The target is molybdopterin-guanine dinucleotide biosynthesis protein B from Desulfobacterales: MQTIVQIIGQPGSGKTTLVAELVRHFTEKGLCVGTLKHSSHAYELDKPGKDSHLHRQAGACPAAMVNAKMAALYFPASDLTRPEKLIQTYYCHADLVFIEGWISGPYPKIEIWRQRVGKAPLFTHVEKVCALVCDRVPADTGKPCPPIFALDDIPDIAGFIHS

The starting design is a helical minibinder of 86 residues: SIKMVHGQIQNLLDSIIDLLYEEDAAIMAELHKLSKKWEASGDDKAMVDALKAHYEKHKDKVSDEAKEKHKELMALFAKKERLKNQ

The predicted pose of the binder on its target:
């Protein structure tokens, strides 16, 4: 059974670092781990000047780059690019999938929060936040706080995810 | 196709929600509710009307990037409507 978990947090909270540390932890244990980053910004994902970028500018849909070590596939946003569909299509062999971001997503969420970000934790407005990874216990928000983990407590966080 | 444009609308709504929570979580929560209601009903006209009202209520509080995404969203709904009429 595949586990899907979202990692959320304000900019500067350390989402990408936490995802990378969790991926390393589970990969070292022999699991196949996939990731997906959901971005709020519409920017080009391939570099300007790459062959795939030139092909896409000319109207190709999709465009791909393949070499002896890896492949990349680029296509415009559609119903086929929704995270659920991408995971269904391409992640069938992953034991775990971490999604970075995607506030509106339907999966269980771990929030990473740092006090110096200067904003309240998201769990007060976002459903399904089941753990908070943080550098300080947040001030009372009037809502029950999910279980708390320290930023560097990767083994305990991992145990919470995959128990 | 209509299905492809619908998916583009869904993707753009998710991106706007992600952008707005960084700006104002209360404004984001309102949009998220509208998105859920639209997913359940499929009523494009009601959604367009609600999106316009939400934008008018909050346009002075949101970034230029959020305003540009709103314009793109309205254009996608218009494109979807044109495809339905072909």
């Amino acid at each position: 059974m595949q586990t899907i978990v979202q990692i959320i947090g304000q900019p500067g909270s350390g989402k990408t670092t936490l995802v990378a540390e969790l991926v390393r932890h589970f990969t070292e244990k022999g699991l196949c781990v996939g990731t997906l980053k959901h971005s709020s910004h519409a920017y080009e994902l391939d570099k300007p000047g790459k062959d795939s970028h030139l092909h896409r500018q000319a109207g190709a849909c999709p465009a791909a780059m393949v070499n002896a070590k890896m492949a990349a596939l680029y296509f415009p946003a559609s119903d086929l690019t929704r995270p659920e569909k991408l995971i269904q299509t391409y992640y069938c062999h992953a034991d775990l999938v971490f999604i970075e971001g995607w506030i509106s997503g339907p999966y269980p969420k771990i929030e990473i929060w740092r006090q110096r970000v200067g904003k309240a934790p998201l769990f007060t407005h976002v459903e399904k936040v089941c753990a908070l990874v943080c550098d300080r216990v947040p001030a009372d928000t009037g809502k029950p706080c999910p279980p708390i983990f320290a930023l560097d407590d990767i083994p305990d966080i991992a145990g919470f995810i995959h128990s | 196709s209509i299905k492809m444009v619908h998916g583009q609308i869904q993707n753009l709504l998710d991106s706007i929600i992600d952008l707005l929570y960084e700006e104002d979580a209360a404004i984001m929560a309102e949009l998220h509710k509208l998105s859920k209601k639209w997913e359940a009903s499929g009523d494009d006209k009601a959604m367009v009307d609600a999106l316009k009202a939400h934008y008018e209520k909050h346009k002075d509080k949101v970034s230029d990037e959020a305003k540009e995404k709103h314009k793109e969203l309205m254009a996608l709904f218009a494109k979807k409507e044109r495809l339905k009429n072909q």

The site consists mostly of target loops, and binder helix 1 runs across them. Its early residues meet the target's A77 to R82 stretch, its middle meets H38, S40 and the W102 to S104 loop, and its end reaches P11, K119 and L122. Binder helix 2 lies against target I103, S104, H125 and E127, while helix 4 touches S40 and H41. Nothing here has been measured: the structures and all changes in binding are computed predictions. Each candidate is built on the best design so far, called the reference, and compared with it.

The first candidate carries Y21E, and predicted affinity falls. On helix 1, the tyrosine hydrogen-bonds to the backbone of target G9 and rests against G9, Q10, I103 and L122. With glutamate, the complex cannot be modelled reliably. A charged group is probably a poor substitute for a ring beside these hydrophobic side chains, and Y21 stays.

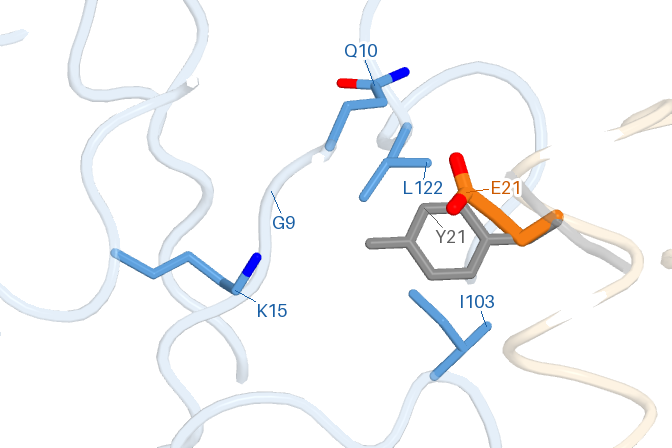
Y21E beside target G9, Q10, I103 and L122, with the old side chain in gray, the new one in orange and target residues in blue. Dashes in these pictures mark polar contacts in a single prediction; the text goes by what most predictions agree on, which may be fewer bonds.

The pair S15T/K69Y is expected to help. On helix 1, threonine keeps serine's contact with target S40 and also reaches H41. On helix 4, lysine's hydrogen bond to the target S40 backbone gives way to a tyrosine that lies against A42 and bonds to its backbone. Fuller coverage of this loop may explain the gain, though neither replacement can be credited separately. Both enter the reference.

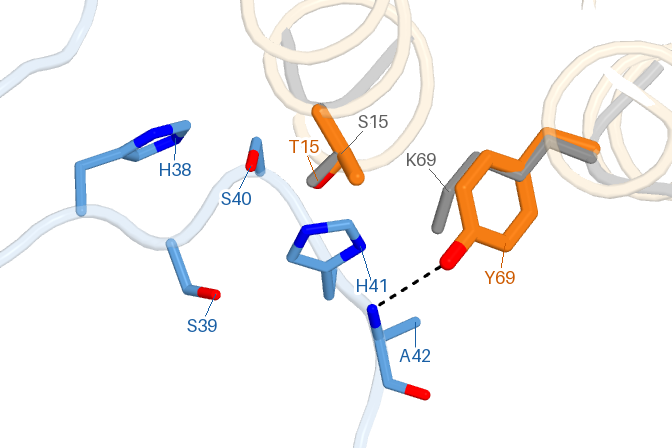
S15T/K69Y with the target stretch from H38 to A42.

With D18E, in the middle of helix 1, predicted affinity holds steady. Aspartate hydrogen-bonds to target H38 and to the backbone of W102 and I103. The longer glutamate keeps the backbone bonds but exchanges the H38 bond for packing against H38 and G101. The trade appears even, and the reference retains D18.

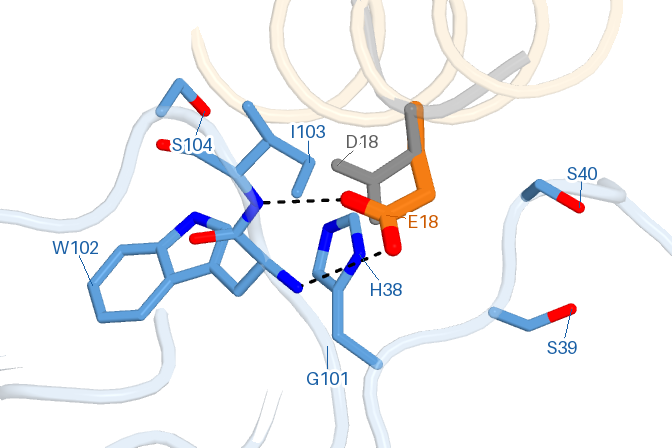
D18E among target H38, S40 and G101 to S104.

G7D/Y69F sends predicted affinity sharply down. Binder G7 only grazes target S78, D79 and R82, while binder Y69 bonds to the target A42 backbone. No dependable structure emerges for the candidate. The new aspartate may be repelled by D79, and phenylalanine lacks tyrosine's hydrogen-bonding hydroxyl, so either change could be responsible. Neither is kept.

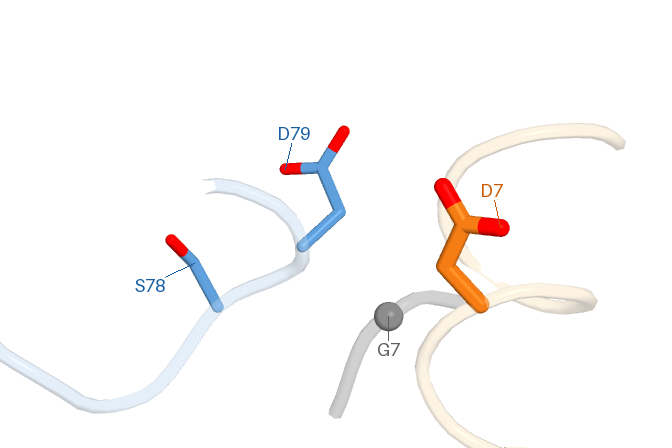
G7D next to target S78 and D79.

N11Y/D18S is expected to hurt badly. Binder N11 hydrogen-bonds to target S78, T81 and R82, and binder D18 links target H38 with the W102 and I103 backbone. The new arrangement is too uncertain to describe. Plausibly, a bulky tyrosine and a short, uncharged serine disturb these polar networks, but their separate effects are unknown. The reference stands.

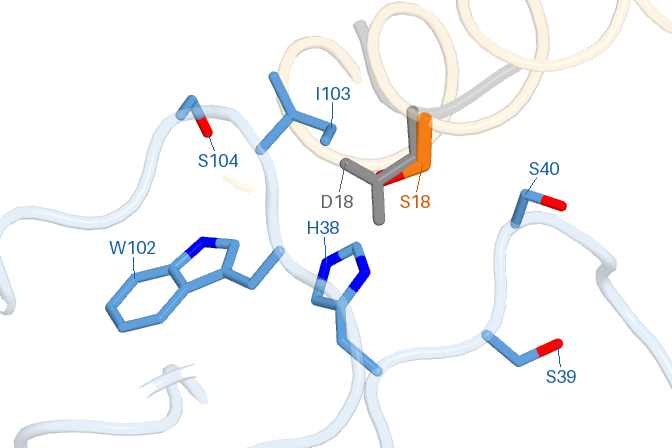
D18S with target H38 to S40 and W102 to S104.

Predicted affinity falls with Q10K/E22L. Lysine preserves the contacts of binder Q10 with target R82, but sets a positive charge beside that arginine. At the end of helix 1, leucine touches target Q10 and P11 and gives up glutamate's hydrogen bond to S40. Binder K3 also loses its packing against target D79, and binder Y21 its backbone bond to target Q10. Charge repulsion is one reasonable suspect, although the pair does not isolate it. Both replacements are dropped.

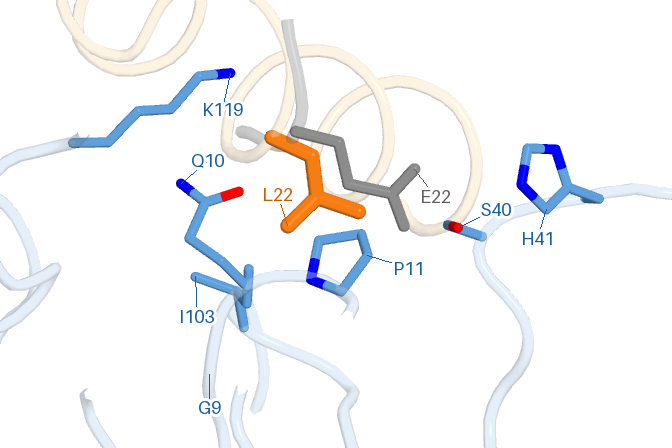
E22L near target Q10, P11, S40 and K119.

K3A makes no appreciable difference to predicted affinity. The lysine, near the start of helix 1, leans on target D79, which alanine hardly reaches. This peripheral contact seems to contribute little. With nothing gained, K3 remains.

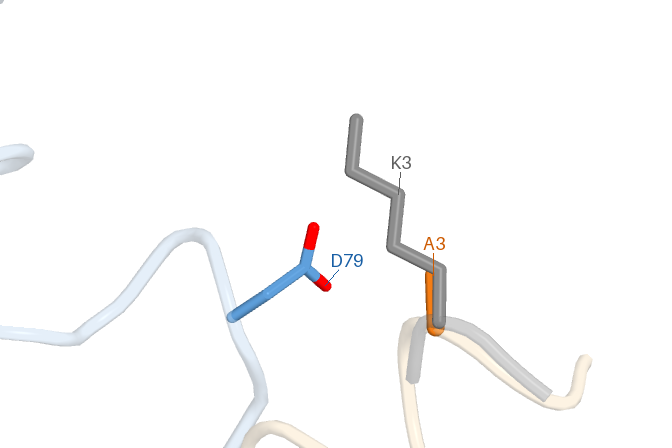
K3A opposite target D79.

For D14Y, the prediction is essentially unchanged binding. This helix 1 aspartate forms a salt bridge with target R82 and hydrogen bonds with W102 and S104. Tyrosine instead lies against target H38, R82, P83 and W102, and binder N11 loses its bond to R82. Broad aromatic contact apparently compensates for the missing polar links. The reference keeps D14.

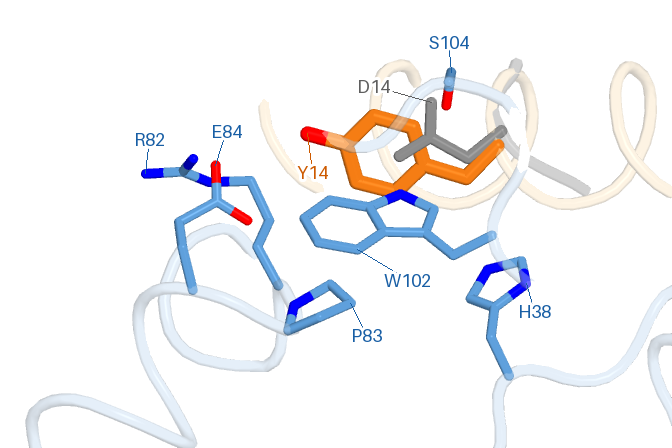
D14Y among target H38, R82, P83, W102 and S104.

At the same position, D14V causes a large fall in predicted affinity and is discarded. The binder can no longer be placed with confidence. Valine cannot form aspartate's salt bridge or side-chain hydrogen bonds, and it is probably too short to supply the packing that tyrosine offers in exchange. Its branched shape also suits helices less well.

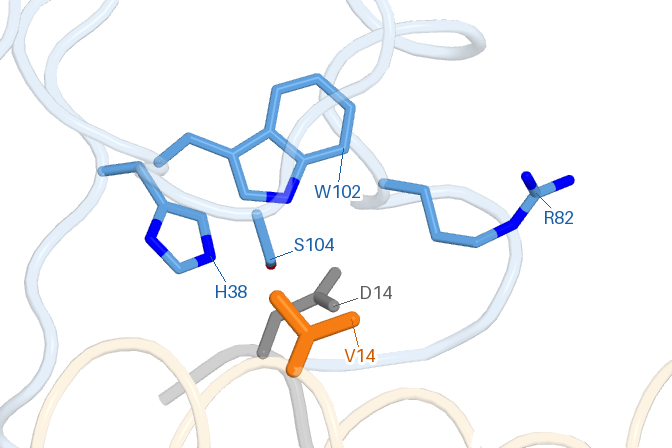
D14V with target H38, R82, W102 and S104.

M28G, on helix 2, raises predicted affinity greatly. Methionine rests against target I103, whereas glycine makes no lasting contact. The gains appear on helix 1: D18 now touches target I103 and bonds to the S104 backbone, and the backbone of E23 bonds to target K119. Removing bulk may let the target loop settle closer to helix 1, outweighing glycine's usual cost in a helix. This candidate becomes the reference.

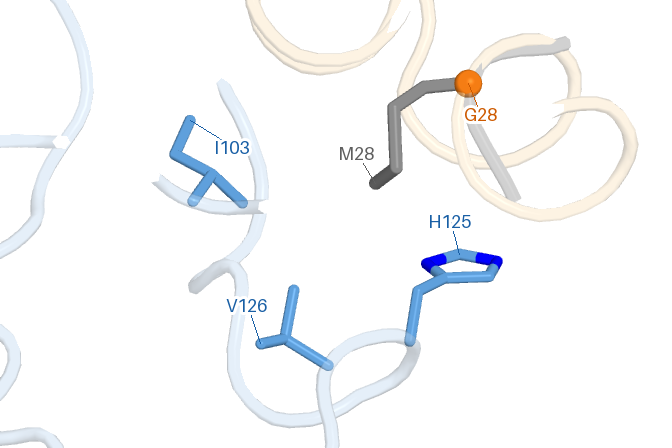
M28G beside target I103, H125 and V126.

D18E, now tried alongside G28, is expected neither to help nor to hurt. Glutamate keeps hydrogen bonds to target H38 and the W102 backbone but loses those to I103 and S104, and binder H32 loses its bond to S104 too. New packing against target H38 and G101 may offset this. D18 is retained.

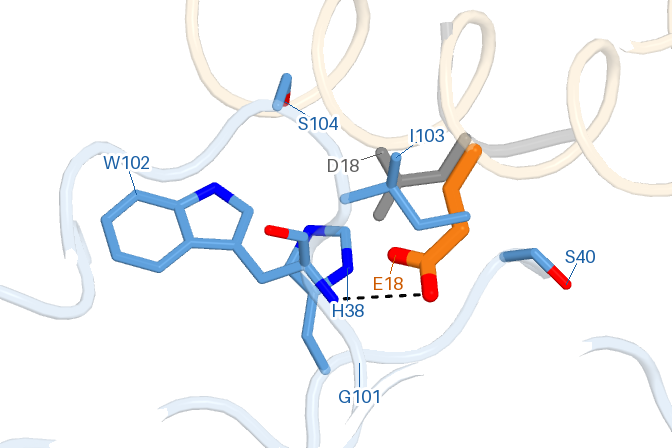
D18E with target H38, S40 and the stretch from G101 to S104.

Predicted affinity stays level with M4E. Both side chains, early in helix 1, merely brush target S78 and D79, so there is probably little to gain or lose. The replacement is not carried forward.

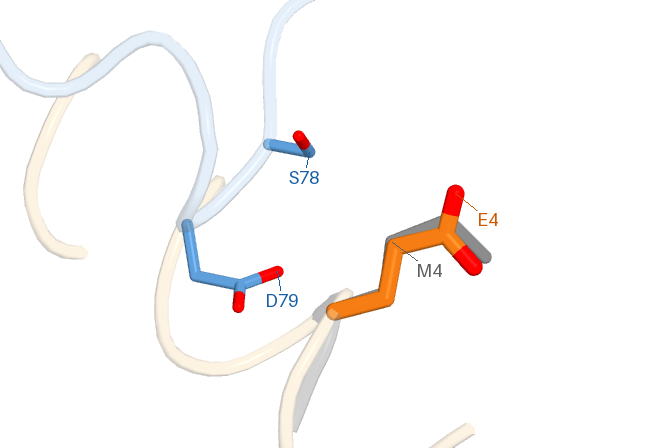
M4E near target S78 and D79.

The combination G7Y/E22Y lowers predicted affinity. Binder Y7 spreads over the target's A77 to R82 loop and bonds to S78 and T81. Binder Y22 lies against target Q10, P11, S40 and I103, without glutamate's hydrogen bond to S40. Meanwhile, binder K3, Q8 and Q10 lose interactions with target D79, A77 and R82, respectively. The rings may displace better interactions than they add, though the contacts do not show which is at fault. Neither is adopted.

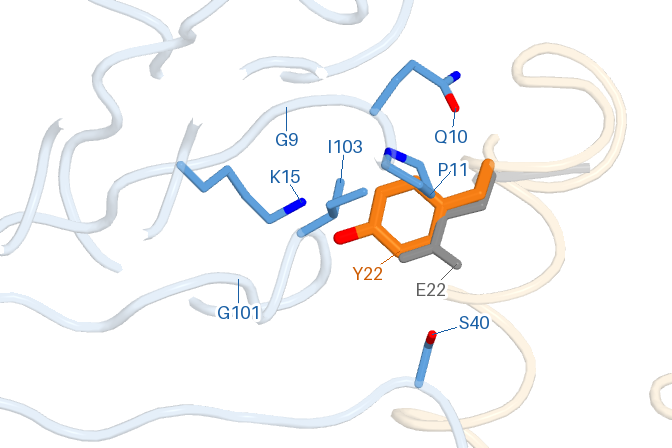
E22Y among target Q10, P11, S40 and I103.

Q10D leaves expected binding about where it was. Aspartate keeps the backbone hydrogen bond and packing with target R82, but no salt bridge appears despite the opposite charges. Target A77 gains a contact with binder N11 and loses its bond with binder Q8. The reference is unchanged.

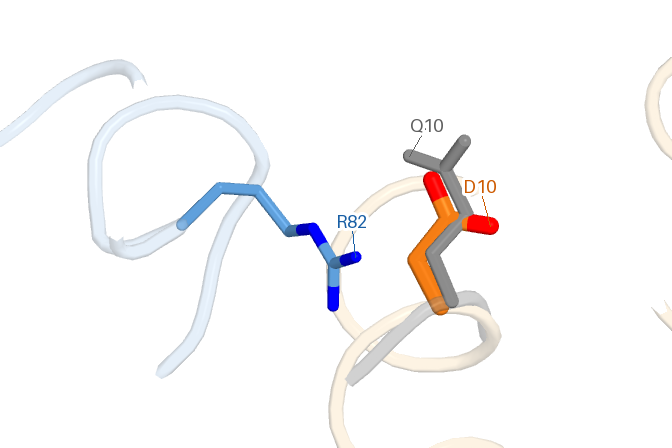
Binder Q10D beside target R82.

With E22V, predicted affinity neither rises nor falls appreciably. Valine still touches target P11, and its backbone bonds to target K119 and now Q10. The S40 hydrogen bond goes, as do binder Y21's bond to target Q10 and its packing against L122. The glutamate thus seems dispensable, but with no gain it stays.

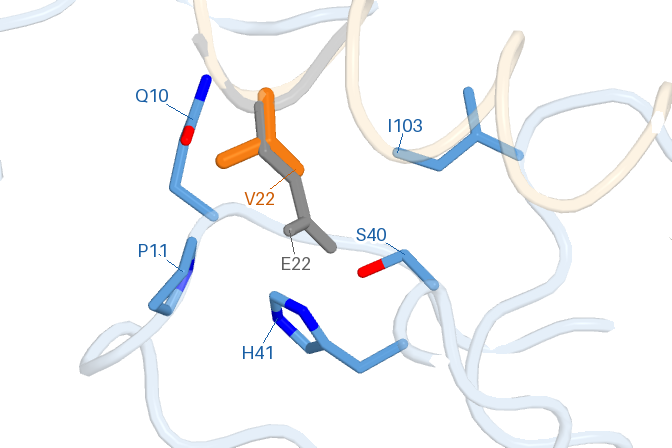
E22V with target Q10, P11, S40, H41 and I103.

The best design overall is S15T/M28G/K69Y, with a confidently modelled interface and predicted affinity far above the start: SIKMVHGQIQNLLDTIIDLLYEEDAAIGAELHKLSKKWEASGDDKAMVDALKAHYEKHKDKVSDEAKEYHKELMALFAKKERLKNQ

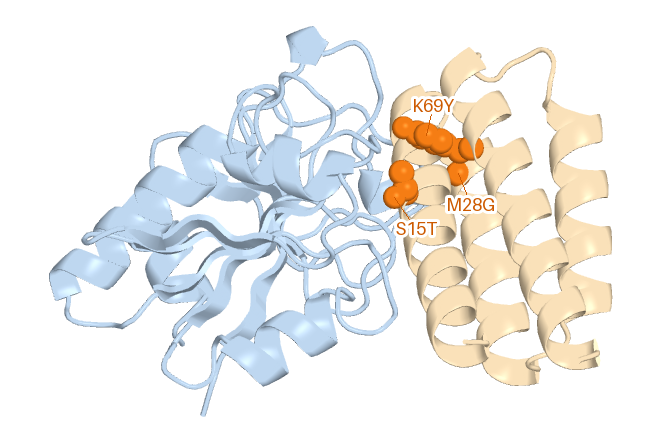
The final complex, with the target in pale blue, the binder in pale orange and the S15T/M28G/K69Y replacements marked by orange spheres.

The predictions favor a binder whose helix 1 offers polar groups to the target's loops: asparagine at 11 for target S78, T81 and R82, and an acidic residue at 18 for target H38 and the backbone around W102. Binder position 14 accepts aspartate or tyrosine, and position 21 favors tyrosine over glutamate against target I103 and L122. Beside I103, glycine at binder position 28 does much better than methionine, while T15 and Y69 together suit the target's S40 to A42 loop. Binder positions 3, 4, 10 and 22 each tolerate the single replacement tried there.

The predictions argue against Y21E and D14V, and against G7D/Y69F, N11Y/D18S, Q10K/E22L and G7Y/E22Y as pairs. By inference, it is prudent to keep binder position 7 small and uncharged, avoid positive charge beside target R82, and leave room around target I103.